# Tuning a minibinder against a bacterial response regulator

The starting design is an 89-residue minibinder that lays three strands and a helix against its target, a probable two-component response regulator from bacteria.

Target sequence: MKTRILYIENHPVFAASAQDVFLSDCEITVAPDMASVLAALESQRFDLALVDFDLDDCKGDEVTRVIRERFPQLKIIAASSHAQGNAKIQKAGADAVCGKMEFSKIREIIEQVLERPI

Starting binder: MEEALERAAEEIRKVKPTDFERKFEILVKLFKELGIELESYRLEVYDDMAFATIKTAEGGKYLFEMPKNEEDMEIFVRELREFLEKVLQ

Computed backbone of the complex, before any changes:
């Protein structure tokens, strides 16, 4: 069964590139705004979410708080380009951080958070 | 490899922060200088960031966020070095 990832990211080409390069064996759903995040979480189960800070209609820490409240089993990794955004997402309840500048570490961090191989 | 990497990094530091196309040209030139055959390379530019995807003929794949400042440069050079070490081993 593939690892199922909700990639909360407003740059869909980046999300596709990251999947191709690092996560080709994962099932990825991309959600660029709060409405699409909630729709995705209501329609299927995910093992984890990757959360960017700057989104189309909200910020990643806001999304993280909603997920923590309504979907407490979902693991969350902050995945922003900038440290302030990652810090806010972490303060909101993310389980780990993997910034876009060092996304080569994403598989290792996912395995640590899930406590299993991808 | 270190000498070529450091020269490329210094060239990139001199480029205007948002001239991602020029920085990408320097990055591609570095791979060619090192004798690494590229299958494909692409730059995606957004307002204040850009991402370079590199695939080598031997199957190496990498995604780099292009640096905008010195803090970015430290991470970028570290990540690039790690990738080059794997490709050239």
């Amino acid at each position: 069964m593939k690892t199922r990832i909700l990639y909360i990211e407003n740059h869909p080409v980046f999300a596709a590139s990251a999947q191709d390069v690092f996560l080709s064996d994962c099932e990825i759903t991309v959600a660029p705004d709060m409405a699409s995040v909630l729709a995705a979480l209501e329609s299927q189960r995910f093992d984890l979410a990757l959360v960017d800070f700057d989104l189309d209609d909200c910020k990643g820490d806001e999304v993280t708080r909603v997920i923590r409240e309504r979907f407490p089993q979902l693991k969350i990794i902050a995945a922003s380009s900038h440290a302030q955004g990652n810090a806010k997402i972490q303060k909101a309840g993310a389980d780990a951080v993997c910034g876009k500048m060092e996304f080569s570490k994403i598989r290792e961090i996912i395995e640590q958070v899930l406590e299993r191989p991808i | 490899m270190e000498e070529a990497l450091e020269r490329a990094a210094e060239e990139i530091r001199k480029v205007k922060p948002t001239d991602f196309e020029r920085k990408f040209e320097i990055l591609v030139k570095l791979f060619k200088e090192l004798g690494i055959e590229l299958e494909s390379y692409r730059l995606e530019v957004y307002d204040d960031m850009a991402f370079a995807t590199i695939k080598t003929a031997e199957g190496g794949k990498y995604l780099f966020e292009m640096p905008k400042n010195e803090e970015d440069m430290e991470i970028f050079v570290r990540e690039l070095r790690e990738f080059l070490e794997k490709v050239l081993q």

From the binder's strands, Phe51 and Leu63 meet a largely hydrophobic patch around target Phe14. Its third helix sets Arg78, Glu79 and Glu82 opposite the target's charged Glu102 and Lys105.

All structures and changes in binding described here are computed, not measured. Each candidate makes one mutation in the running best, which at first is the starting design.

## 1. Leu63→Val

Leu63, on the binder's third strand, rests against target Phe14, Ser17, Ala18 and Val21; what happens when it shrinks to valine? The mutation is predicted to be neutral and is not kept. Valine loses Ala18 but reaches the other three, which apparently suffices.

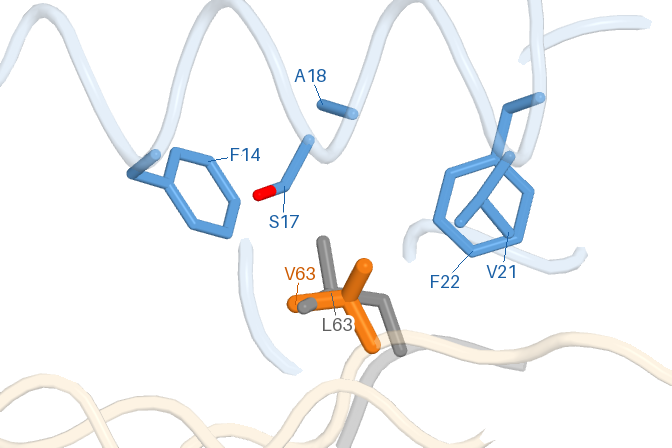
Leu63→Val, with the old side chain in gray, the new in orange, and target Phe14, Ser17, Ala18, Val21 and Phe22 in blue. Dashes in these pictures mark polar contacts in a single prediction; some don't hold up in repeat predictions, and the text doesn't count them.

## 2. Glu79→Thr

Can threonine replace Glu79, which lies near the like-charged target Glu102, hydrogen-bonds to target Ser104 and forms a salt bridge with target Lys105? This candidate is inferior by the score, so glutamate stays. Threonine only grazes target Met101 and Ser104, and losing both polar bonds probably outweighs any relief from repulsion.

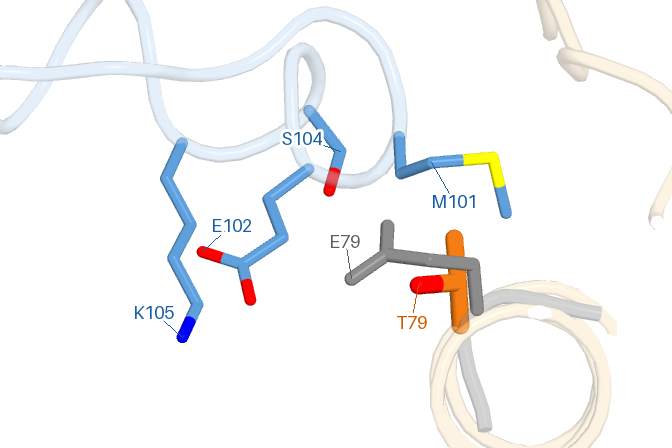
Glu79→Thr beside target Met101, Glu102, Ser104 and Lys105.

## 3. Phe51→Met

How does methionine fare in place of Phe51, which reaches from the second strand to target Phe14 and Lys100? The design is predicted to bind worse and is set aside. Methionine retains only Phe14, and binder Glu65 loses its hydrogen bond to target Ser81. A flexible chain may cover this surface less well than a flat ring.

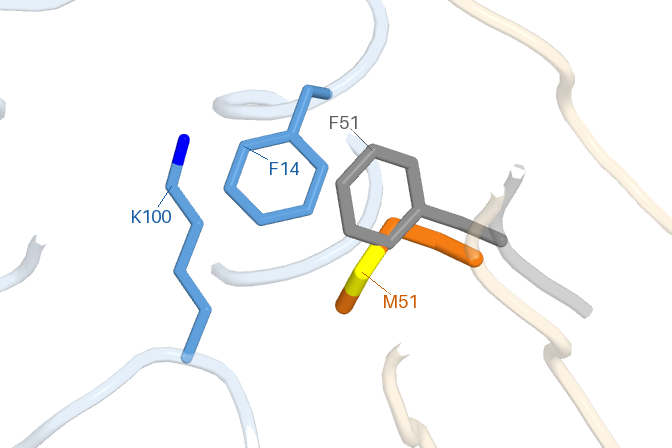
Phe51→Met with target Phe14 and Lys100.

## 4. Phe51→Ile

What if branched isoleucine takes Phe51's place against target Phe14 and Lys100? The mutation is computed to be unfavorable, and phenylalanine remains. Isoleucine also touches Phe14 alone, suggesting that hydrophobicity is not enough without the ring's size and shape.

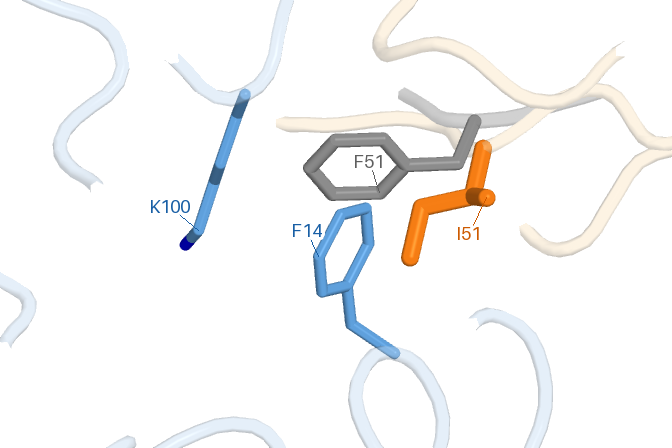
Phe51→Ile with target Phe14 and Lys100.

## 5. Lys55→Arg

Lys55, on the second strand, forms a salt bridge with target Asp20; does arginine change anything? The score is about level, so lysine stays. Arginine makes the same bridge, and either positive side chain seems to serve.

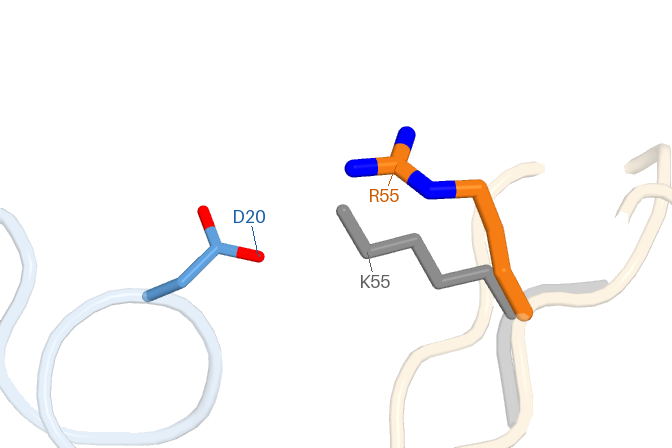
Lys55→Arg opposite target Asp20.

## 6. Glu79→Tyr

What comes of trading Glu79, with its bonds to target Ser104 and Lys105, for tyrosine? The trade is predicted to be deleterious and is dropped. Tyrosine lies against target Met101, Glu102 and Lys105 and hydrogen-bonds to Glu102. These contacts apparently cannot repay the loss of the original hydrogen bond and salt bridge.

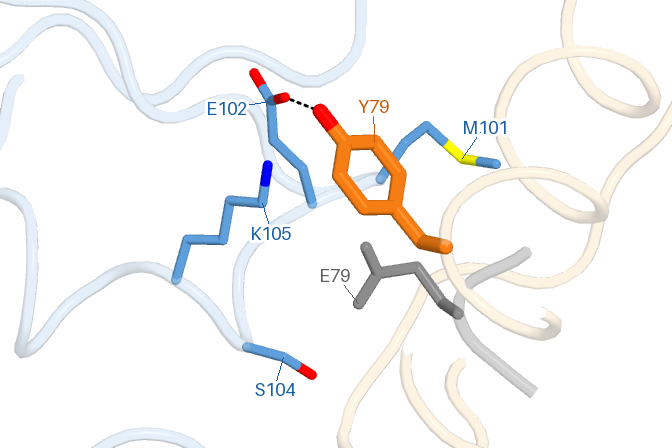
Glu79→Tyr among target Met101, Glu102, Ser104 and Lys105.

## 7. Phe51→Val

Can the much smaller valine stand in for Phe51 beside target Phe14 and Lys100? By the score it is inferior, leaving the running best unchanged. Valine keeps only Phe14, and although binder Met49 now touches that residue too, the missing ring is again the likely cost.

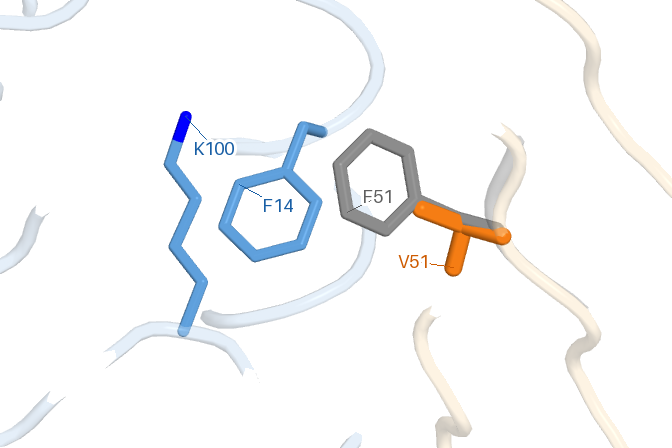
Phe51→Val with target Phe14 and Lys100.

## 8. Ile75→Met

Ile75, on the third helix, leans on target Met101; how does methionine compare? Predicted binding hardly moves, and isoleucine is retained. Methionine meets the same residue, so this contact seems undemanding about shape.

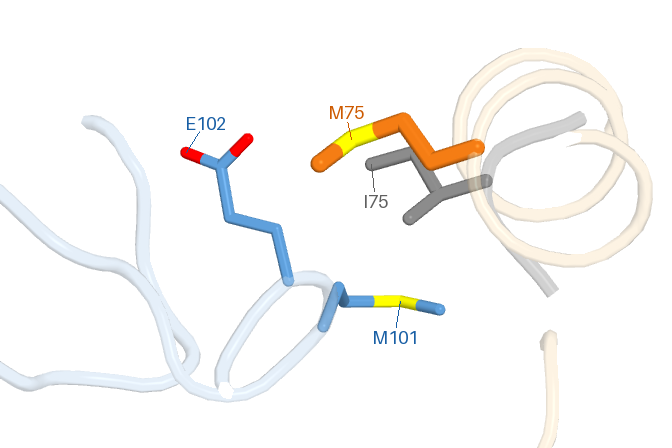
Ile75→Met near target Met101 and Glu102.

## 9. Leu63→Tyr

What does tyrosine do where Leu63 nestles among target Phe14, Ser17, Ala18 and Val21? This candidate is predicted to bind far worse and is discarded. It cannot be placed reliably on the target, so there are no contacts to interpret. Plausibly the large, polar-tipped ring does not fit.

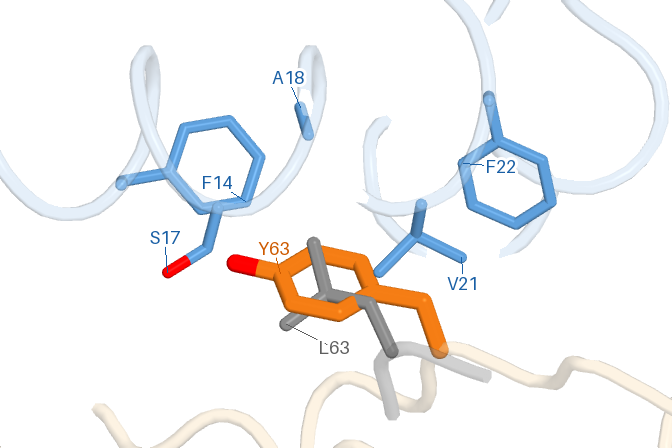
Leu63→Tyr with target Phe14, Ser17, Ala18, Val21 and Phe22.

## 10. Asp72→Arg

Asp72, on the third helix, touches target Met101; does reversing its charge with arginine matter? The mutation is predicted to be neutral and is not carried forward. Arginine keeps that contact and hydrogen-bonds to the side chain and backbone of target Ser81. The cost of immobilizing a long side chain may cancel the gain.

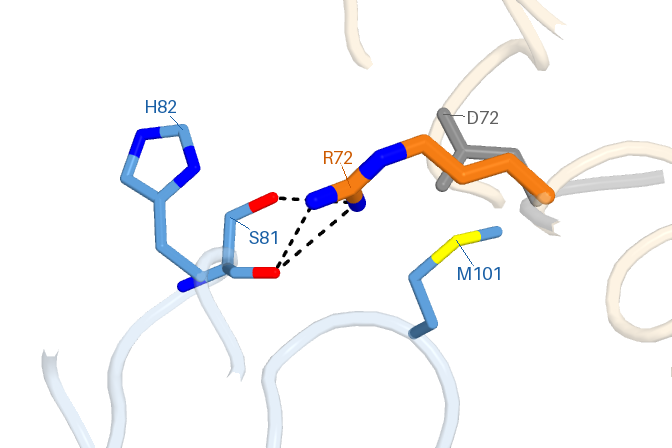
Asp72→Arg near target Ser81, His82 and Met101.

## 11. Ile75→Lys

What if Ile75, the hydrophobic neighbor of target Met101, becomes a charged lysine? The computed result is much the same, so isoleucine stays. Lysine still touches Met101 and adds a salt bridge to target Glu102. That may be worth little because binder Arg78 already pairs with this glutamate.

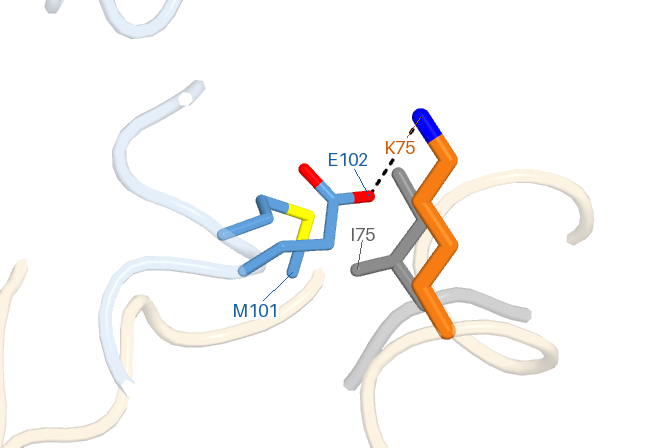
Ile75→Lys beside target Met101 and Glu102.

## 12. Leu63→Pro

How does proline serve in place of Leu63 against target Phe14, Ser17, Ala18 and Val21? It is computed to be unfavorable, and leucine remains. Proline reaches target Phe14, Val21 and Phe22 but leaves Ser17 and Ala18, while binder Lys55 loses its salt bridge. Lacking a backbone NH, proline may also distort the strand here.

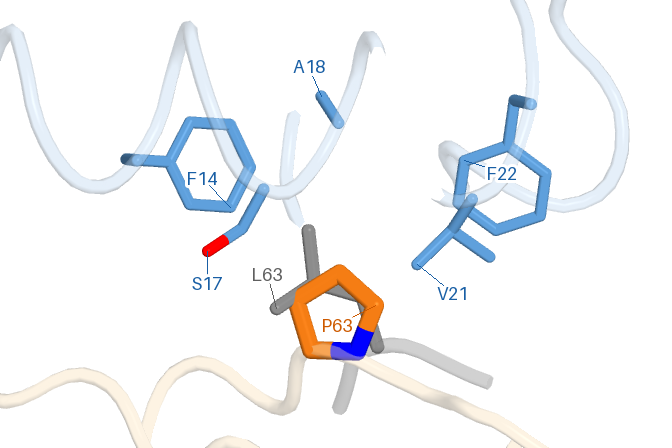
Leu63→Pro with target Phe14, Ser17, Ala18, Val21 and Phe22.

## 13. Glu65→Pro

Farther along that strand, Glu65 hydrogen-bonds to target Ser81 and touches target Met101; what does proline do here? The candidate is far superior by the score and becomes the running best.

Proline keeps Met101 and gives up the hydrogen bond. Elsewhere, binder Asp48 gains a hydrogen bond to target His11, Met49 meets target Phe14, and Phe51 meets target Val13. Phe51 also leaves target Lys100, and Lys55 loses its bridge to target Asp20. Removing a charge beside a hydrophobic surface, stiffening the backbone, or both may let the binder's sheet and adjoining loop settle more snugly.

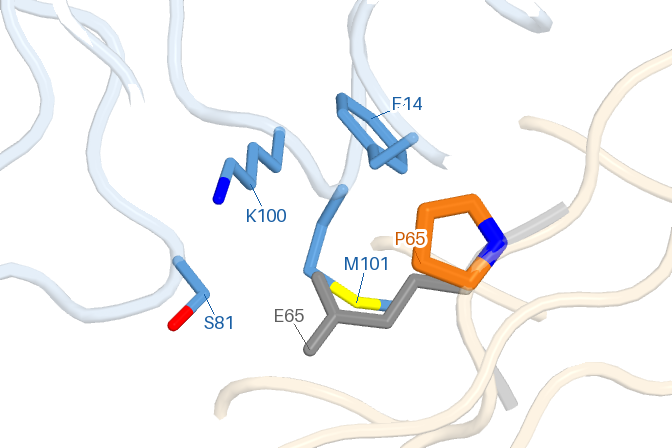
Glu65→Pro among target Phe14, Ser81, Lys100 and Met101.

## 14. Phe64→Gln

With Pro65 in place, what happens when neighboring Phe64, which has no lasting contact with the target, becomes glutamine? The mutation is predicted to be beneficial and joins the running best. Glutamine hydrogen-bonds to the backbone of target Met101, which a phenyl ring cannot do, and this probably anchors the strand. Binder Met49 and Pro65 now reach target Lys100, and Lys55 regains its bridge, although Phe51 parts from target Ser17 and binder Phe76 from target Met101.

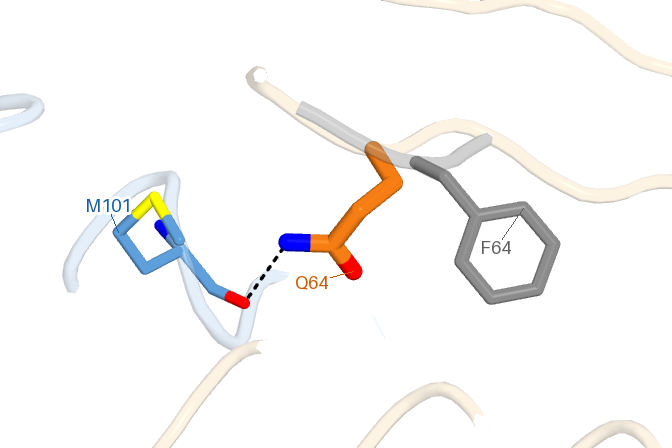
Phe64→Gln beside target Met101.

## 15. Lys61→Ala

Lys61, on the third strand, now touches target Val21 and holds target Asp20 by a salt bridge and a backbone hydrogen bond; can alanine substitute? Binding is predicted to be about equal, and lysine is kept. Alanine retains only Val21. The lost bonds may be dispensable because binder Lys55 also engages Asp20.

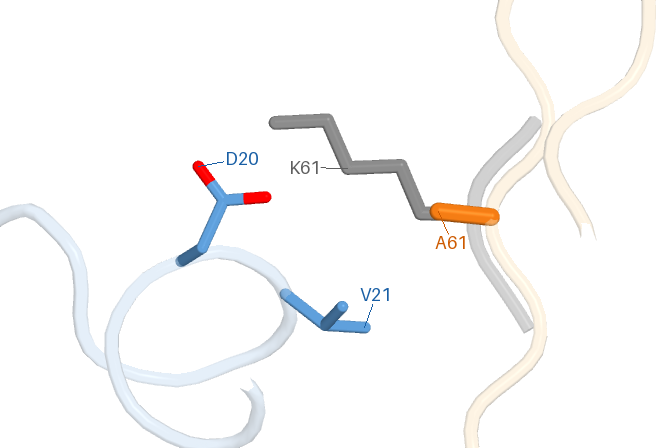
Lys61→Ala near target Asp20 and Val21.

## 16. Glu79→Arg

Glu79 still bonds to target Ser104 and Lys105 while lying near target Glu102; how does a positive arginine fare between those charges? The reversal is predicted to be deleterious, so the running best stands. Arginine touches Glu102 and Lys105 but bridges to neither, and it brings its own charge close to the lysine. Like threonine and tyrosine, it forfeits both of glutamate's bonds, the likely common cause.

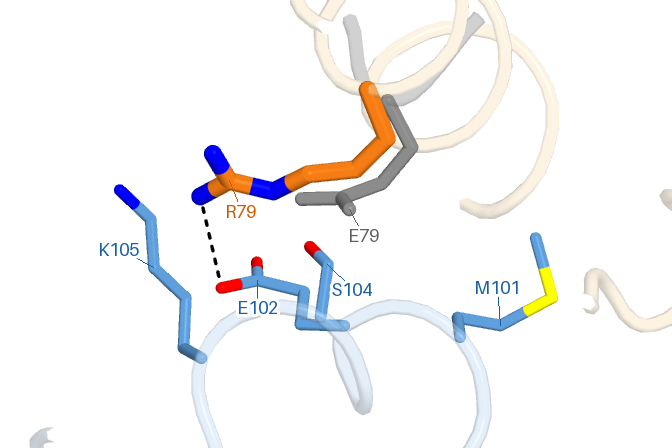
Glu79→Arg among target Met101, Glu102, Ser104 and Lys105.

## What this target wants from a binder

The best design overall carries Phe64→Gln/Glu65→Pro. It is predicted to bind far better than the start, with a confidently modelled interface.

Final binder: MEEALERAAEEIRKVKPTDFERKFEILVKLFKELGIELESYRLEVYDDMAFATIKTAEGGKYLQPMPKNEEDMEIFVRELREFLEKVLQ

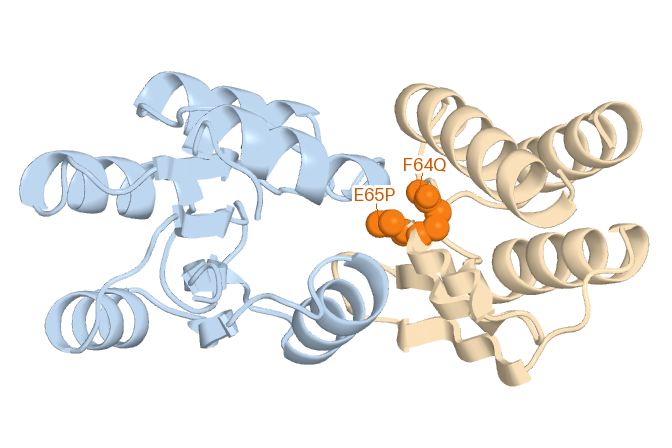
The final complex, with the target in pale blue, the binder in pale orange, and binder Gln64 and Pro65 as orange spheres.

The predictions favor a hydrophobic center over target Phe14 and its helical neighbors. Binder position 51 does best with phenylalanine, ahead of methionine, isoleucine and valine. The ring itself probably matters more than its contact with target Lys100, which the final Phe51 lacks. Position 63 suits a compact aliphatic side chain, leucine or valine, while proline and especially tyrosine are disfavored.

Near target Lys100 and Met101, the predictions favor proline at binder position 65 and, alongside it, a glutamine at 64 that can bond to the target's backbone. Position 79 calls for glutamate to engage target Ser104 and Lys105, and the short, aromatic and positive replacements tried there are best avoided.

Binder positions 55, 61, 72 and 75 tolerate the mutations tried, and extra polar bonds from 72 or 75 bring no predicted gain. The priorities are to preserve Phe51, an aliphatic residue at 63 and Glu79, and to pair Gln64 with Pro65.